Client: The target is Vibrio ribosome hibernation protein YfiA: MKLNITGKNIEITSAIRNHIESKFKKLEKWQTDIISCQTTFSEEPGKQMKFEAVIKVPKGQLIASAIHEDLYAAINEVEQKLERQLNKLQHKPDARRAEKPEVVEEE

The starting nanobody, numbered sequentially, is: QVQLQESGGGLVQAGGSLRLTCALSERISEHWIVGWFRQPPGKEREFVASLLLIIGKAHYTDSVKGRFTISRDNAENTLYLQMNSLKTEDTAVYYCAAKKSTSLSLTPDDAYWGQGTQVTVSS

A model of the two together, with the target as the first chain:
Amino acid sequence: MKLNITGKNIEITSAIRNHIESKFKKLEKWQTDIISCQTTFSEEPGKQMKFEAVIKVPKGQLIASAIHEDLYAAINEVEQKLERQLNKLQHKPDARRAEKPEVVEEE
Amino acid sequence: QVQLQESGGGLVQAGGSLRLTCALSERISEHWIVGWFRQPPGKEREFVASLLLIIGKAHYTDSVKGRFTISRDNAENTLYLQMNSLKTEDTAVYYCAAKKSTSLSLTPDDAYWGQGTQVTVSS
């Protein structure tokens, strides 16, 4: 997948890039045809980091964000939110398949 | 285990400057946050400044902004606190602290601490 990482007034070091790449690699087990992933780091008031991701897949676009004092925790939370969204997409009903239809709604 | 040693404290007149040094016993990775706390007479230890190494981001308590600068020398495993325009309320024992963390906040739990160095600012 094509992964783009932008920092708003924050330098994106190799350590940060490697962490995002490692965590977001897990998303490929849910969706192997991820087209692109755009991620953004920004600092928020009160010693907080915001991490935001937009993932493009053939069926559409998934968006997640998190705010956390720990930047790796913000990355991890966004990855987990995206996993849940990808899981919902994978379990959407398809009447021609052997699998039972299922609808999962939540964040 | 990381050991920390402060130096550079002393007696200084208001308006003066001091530079505190914190020597670390070993090289720490960029996955650490480092900083300075102080304990004024009769008060609890309070946050002064921090430097999150992975992004090089410094934070300061409001009362020292523009007067104090935290910095690091990677080659020497050393932290600095440059203290300018000192005021009598800056009188305290100053402690350096280090913690393995990628958080912007340096909290005292699970941190490694130095023994402290006295800074006294006279008017």

All structures and binding outcomes here are computer predictions, not measurements.

How does a candidate with the nanobody replacements p.His31Asn, p.Ser103Arg and p.Leu104Val fare?

Consultant: It ranks about the same, so the starting sequence remains the working design. In CDR1, Asn31 keeps histidine's hydrogen bond and packing with target Tyr72. In CDR3, Arg103 adds a salt bridge to target Glu69, while Val104 trades packing against target Gln48 for Glu69. Binder Ser105 loses its hydrogen bond to that glutamate, so gains and losses may cancel.

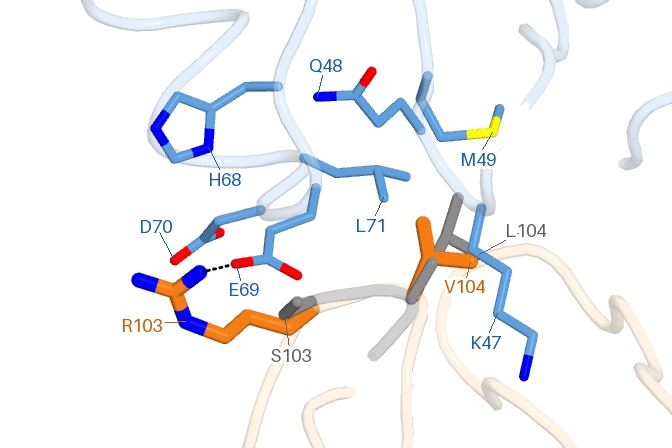
Replacements p.Leu104Val and p.Ser103Arg, old side chains gray and new orange, beside target Met49, Glu69 and Asp70 in blue. Each close-up shows one of several predicted models, with close polar atoms joined by dashes; the text follows the consensus of the predictions, so the two can differ.

Client: What about p.Glu30Phe, p.His59Trp and p.Leu104Glu?

Consultant: Predicted affinity decreases sharply. Originally, binder Glu30 touches target Ala15, His59 in CDR2 hydrogen-bonds to target Glu43, and Leu104 lies against target Met49. No reliable pose emerges; added bulk or a charge near target Glu69 could be responsible.

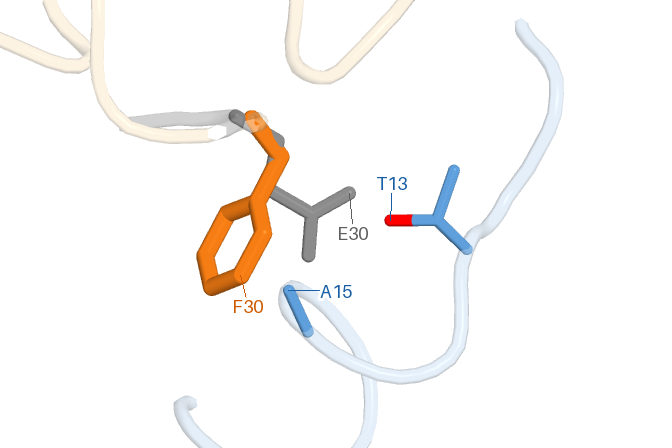
Replacement p.Glu30Phe, overlaid on the earlier pose, near target Thr13 and Ala15.

Client: And p.Leu104Val with p.Ser105Ala?

Consultant: This candidate ranks far lower and cannot be placed confidently. Alanine lacks the hydroxyl that bonds to target Glu69, but the first candidate also loses that bond, so the explanation is incomplete.

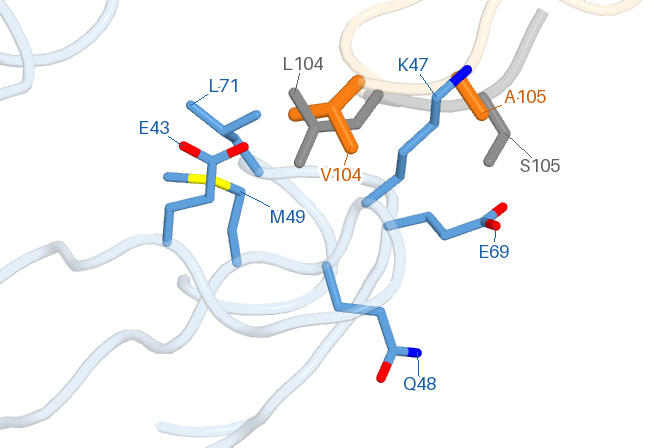
Replacements p.Leu104Val and p.Ser105Ala near target Lys47, Met49 and Glu69.

Client: What do p.Thr102Lys, p.Leu104Tyr and p.Ser105His do?

Consultant: Computed binding goes down steeply, leaving no dependable pose. The hydroxyls that bond to target Asp70 and Glu69 disappear, and three larger side chains may crowd CDR3.

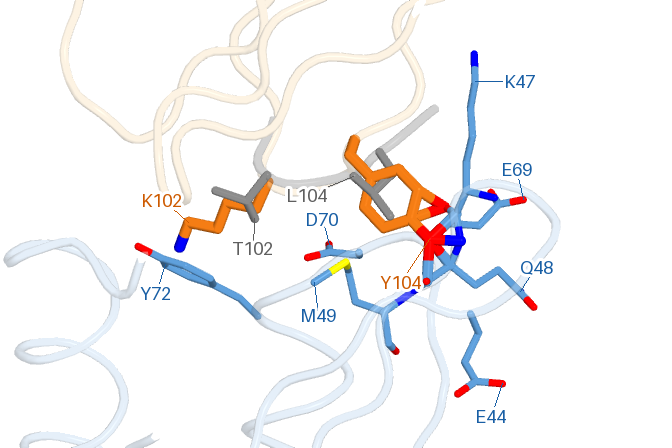
Replacements p.Leu104Tyr and p.Thr102Lys near target Met49, Asp70 and Tyr72.

Client: How about p.Lys57Leu, p.Ser103Arg and p.Leu104Val?

Consultant: The modelled interaction gets much stronger, and this becomes the working design. In CDR2, Leu57 packs against target Glu43, replacing lysine's salt bridge, and Ile55 gains a backbone hydrogen bond with target Glu11. Binder Arg103 pairs with target Glu69, while Val104 nestles among target Lys47, Gln48, Met49, Glu69 and Leu71. The first candidate shares both CDR3 replacements, so the difference lies in gaining Leu57, keeping His31, or both.

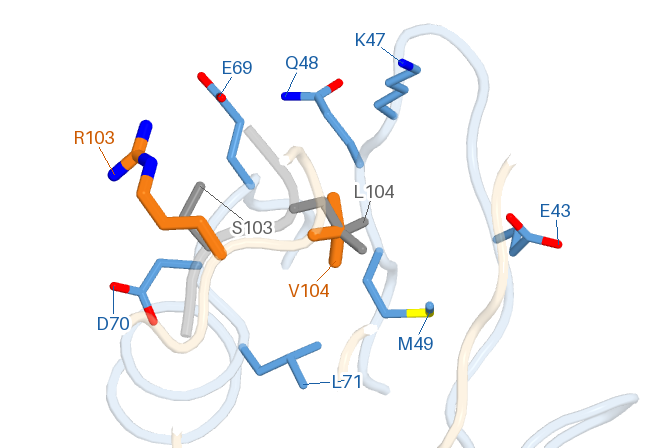
Replacements p.Leu104Val and p.Ser103Arg near target Met49, Glu69 and Leu71.

Client: What happens with p.Glu30Asp, p.Leu57Lys and p.Val104Leu?

Consultant: They are predicted to diminish binding greatly. The shorter Asp30 loses target Thr13, Leu104 loses packing against target Glu69, and the backbone bond to target Glu11 disappears. Restoring the salt bridge to target Glu43 evidently does not compensate.

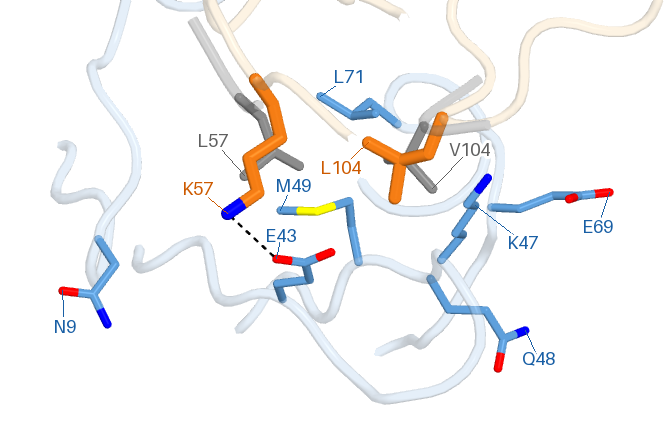
Replacements p.Val104Leu and p.Leu57Lys near target Glu43, Met49 and Glu69.

Client: And p.Leu52Tyr with p.Thr102Trp?

Consultant: The candidate ranks far lower, with no trustworthy pose. In the working design, CDR2's Leu52 touches target Leu71, and binder Thr102 hydrogen-bonds to target Asp70. Aromatic rings may not fit there.

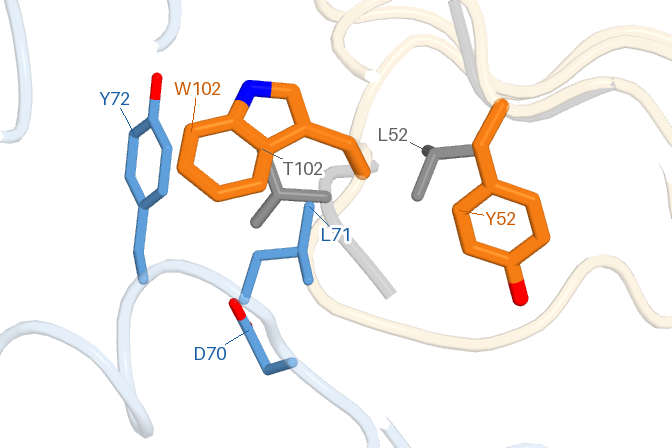
Replacements p.Thr102Trp and p.Leu52Tyr, overlaid on the earlier pose, near target Asp70, Leu71 and Tyr72.

Client: What of p.His31Met and p.Thr102Leu?

Consultant: The modelled interaction gets much weaker. Both new side chains still touch target Tyr72, but the hydrogen bonds to target Tyr72 and Asp70 vanish. Packing alone seems a poor substitute for these polar contacts.

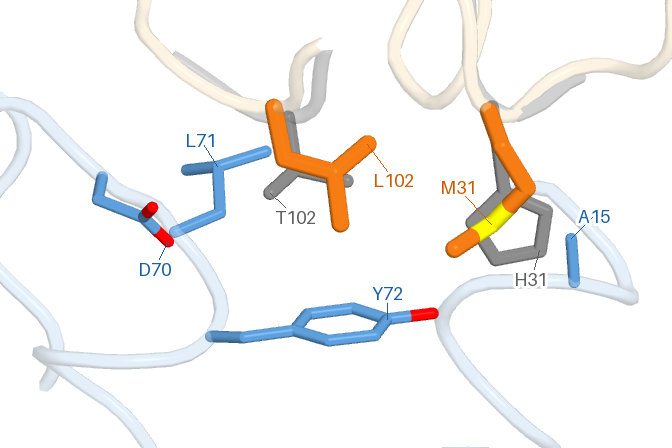
Replacements p.Thr102Leu and p.His31Met near target Asp70 and Tyr72.

Client: How do p.His59Arg and p.Asp109Glu fare?

Consultant: Predicted affinity increases, and both join the working design. Arg59 gives up histidine's hydrogen bond to target Glu43 and lies against target Lys47. Position 109, in CDR3, makes no consistent target contact before or after. Arginine's charge may suit the acidic neighborhood, but the contacts do not clearly explain the gain.

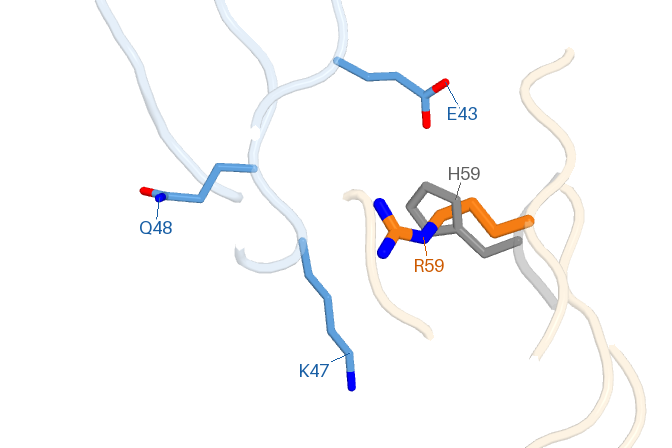
Replacement p.His59Arg near target Glu43, Lys47 and Gln48.

Client: What about p.Ile55Trp with p.Val104Trp?

Consultant: Computed binding goes down sharply. Both tryptophans find contacts, but the nanobody shifts, losing its backbone bond to target Glu11 and CDR1's hydrogen bond to target Tyr72. Accommodating the rings probably pulls other contacts apart.

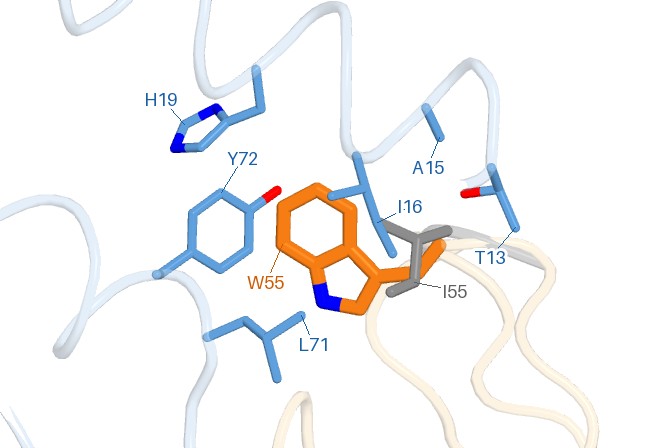
Replacement p.Ile55Trp, with the old binder overlaid on the new pose, near target Ile16, His19 and Tyr72.

Client: And p.Ile55Val with p.Gly56Ile?

Consultant: Predicted affinity is essentially unchanged, so neither is kept. Val55 preserves isoleucine's contacts with the hydrophobic target residues Ile10, Ile16 and Leu71. Where glycine only grazes the surface, Ile56 rests against target Glu11 and Thr13. Possibly offsetting this, binder Val104 loses target Leu71, and binder Arg59 approaches the like charge of target Lys47.

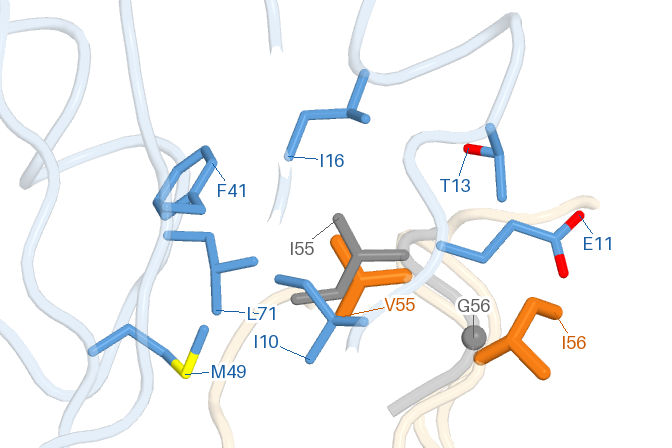
Replacements p.Ile55Val and p.Gly56Ile near target Ile10, Glu11 and Thr13.

Client: What do p.Ile54Val and p.Leu57Ile do?

Consultant: The pair ranks far lower. In CDR2, Val54 retains target Thr13, Ala15, Ile16 and Tyr72, while Ile57 keeps target Glu43 and adds Ile10. These contacts do not account for the drop.

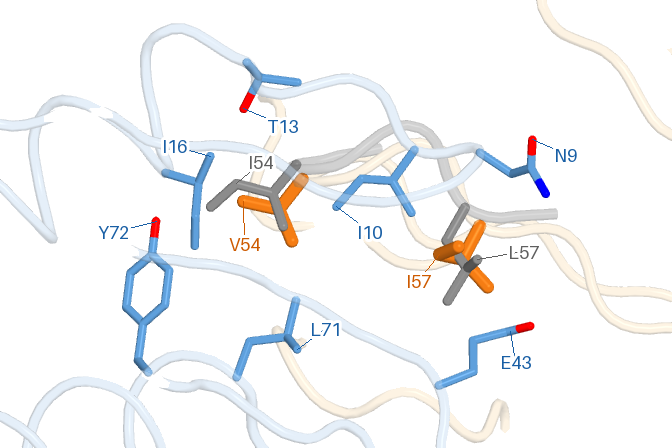
Replacements p.Ile54Val and p.Leu57Ile near target Ile10, Ile16 and Glu43.

Client: How about p.Ile54Pro and p.Arg59Phe?

Consultant: Predicted affinity decreases greatly, and the pose is uncertain. Proline may distort the backbone that hydrogen-bonds to target Thr13, while phenylalanine puts a rigid ring where flexible arginine meets target Lys47.

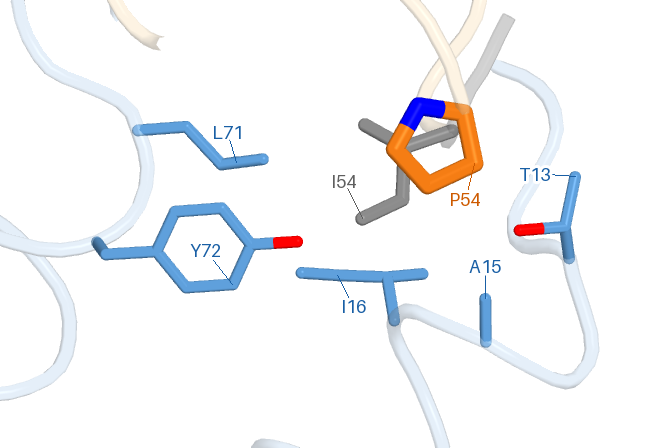
Replacement p.Ile54Pro near target Thr13, Ile16 and Tyr72.

Client: And p.Ile55Val with p.Arg59Tyr?

Consultant: The modelled interaction gets far weaker. Tyr59 gains a hydrogen bond to target Glu43, but Val55 loses target Ile16, and binder Val104 loses target Gln48 and Leu71. Since Val55 is tolerated alongside Ile56, tyrosine is the likelier cause, though it is not isolated.

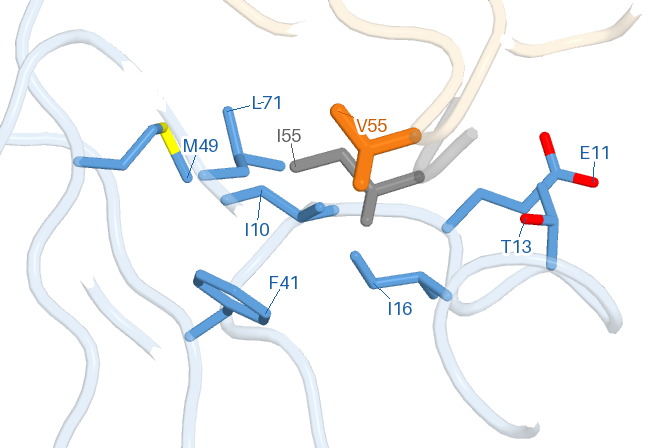
Replacement p.Ile55Val near target Ile10, Ile16 and Leu71.

Client: What happens with p.Arg59His and p.Val104Asn?

Consultant: They are predicted to diminish binding severely. His59 regains its bond to target Glu43. Asn104 hydrogen-bonds to the backbone of target Lys47 but sheds packing against Gln48, Glu69 and Leu71, and binder Thr102 loses its backbone bond to target Leu71. A polar amide probably suits this partly hydrophobic spot poorly.

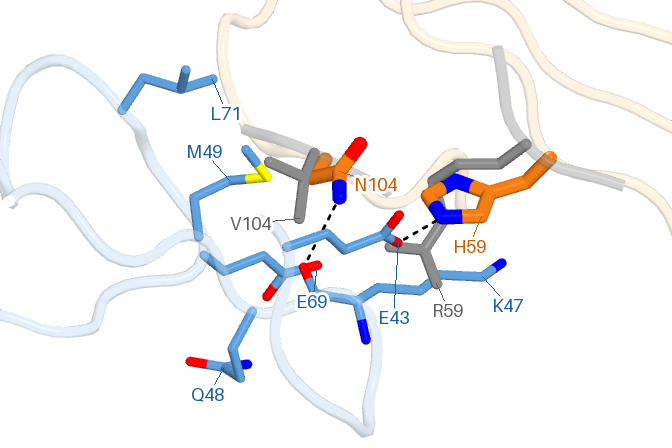
Replacements p.Val104Asn and p.Arg59His near target Glu43, Lys47 and Met49.

Client: What of p.Glu30Asp, p.Arg59His and p.Val104Pro?

Consultant: Computed binding goes down a long way, with no convincing pose. Proline lacks a backbone amide hydrogen, so it may break valine's backbone pairing with target Glu69; the other replacements could also contribute.

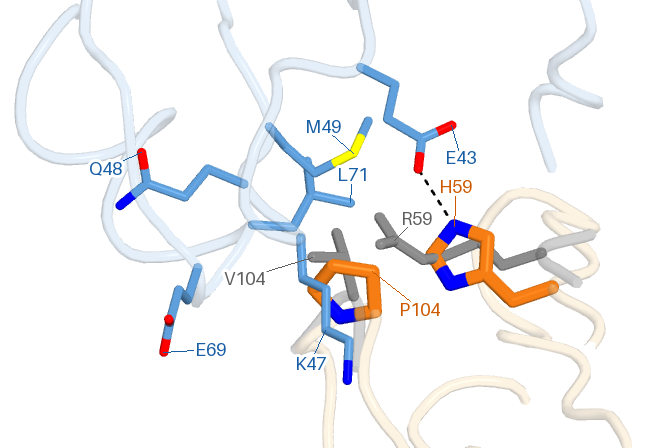
Replacements p.Val104Pro and p.Arg59His near target Glu43, Lys47 and Glu69.

Client: And p.Ile55Pro, p.Gly56His and p.Arg103Gly?

Consultant: This candidate ranks far lower, and its placement is unreliable. Glycine cannot form arginine's salt bridge to target Glu69, and the CDR2 replacements may disturb backbone pairing with target Glu11.

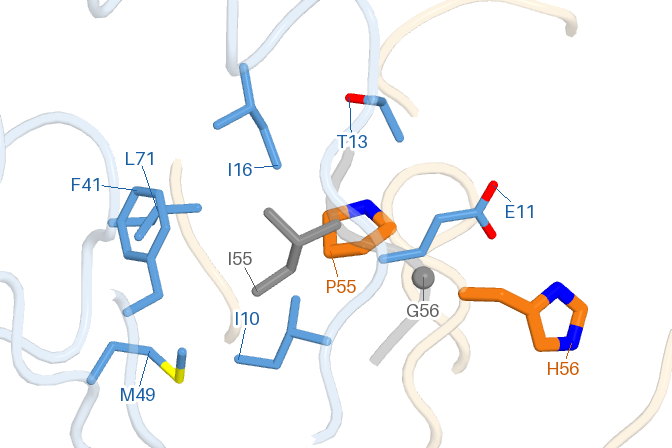
Replacements p.Ile55Pro and p.Gly56His near target Ile10, Glu11 and Ile16.

Client: How do p.His31Asn, p.Arg59His and p.Val104Pro fare?

Consultant: Predicted affinity decreases steeply. Asn31 keeps the hydrogen bond to target Tyr72 but not the packing, and His59 bonds to target Glu43. Pro104 touches only target Lys47, and the backbone bonds to target Glu69 and Leu71 both disappear, suggesting that CDR3 loosens.

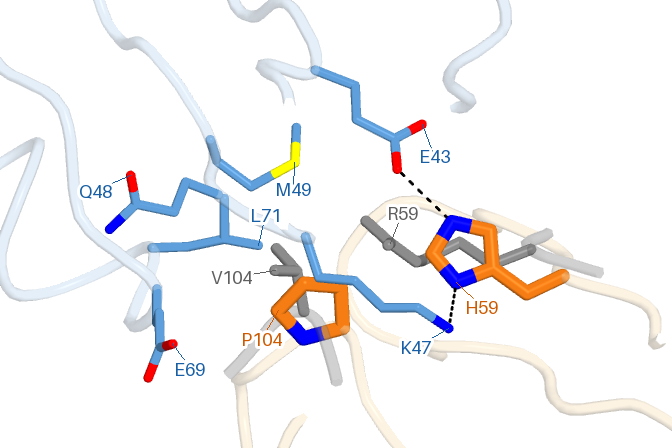
Replacements p.Val104Pro and p.Arg59His near target Lys47, Glu69 and Leu71.

Client: Which design ranks highest overall?

Consultant: The working design carrying p.Lys57Leu, p.His59Arg, p.Ser103Arg, p.Leu104Val and p.Asp109Glu ranks far higher than the start, with a confidently predicted interface: QVQLQESGGGLVQAGGSLRLTCALSERISEHWIVGWFRQPPGKEREFVASLLLIIGLARYTDSVKGRFTISRDNAENTLYLQMNSLKTEDTAVYYCAAKKSTRVSLTPEDAYWGQGTQVTVSS

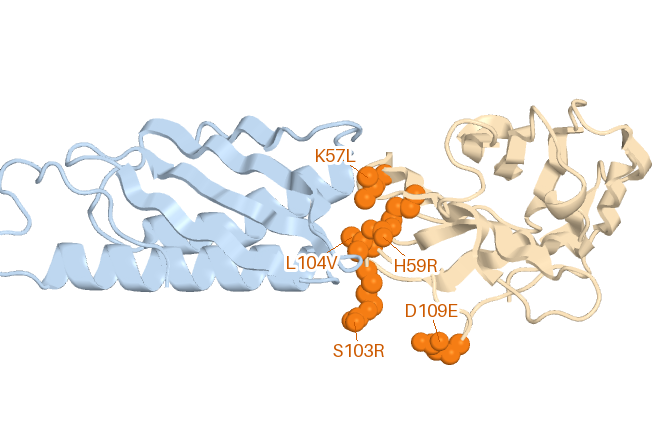
The final complex, target pale blue and binder pale orange, with side chains that differ from the start as orange spheres.

Client: What does this target want from a binder?

Consultant: The predictions favor aliphatic CDR2 residues, Leu52, Ile54 and Ile55, over the target patch of Ile10, Ile16, Leu71 and Tyr72. Alongside, they favor hydrogen-bonding side chains, binder His31 and Thr102, facing target Tyr72 and Asp70. The best combination also sets binder Arg103 against target Glu69, compact Val104 beside target Met49, Leu57 against target Glu43, and Arg59 along target Lys47. Because the replacements come in groups, these individual preferences are inferences.

The predictions also favor preserving the backbone bonds to target Glu11, Glu69 and Leu71. They argue against prolines at binder positions 54, 55 and 104, a polar side chain at 104, and new bulky aromatics in the contact loops.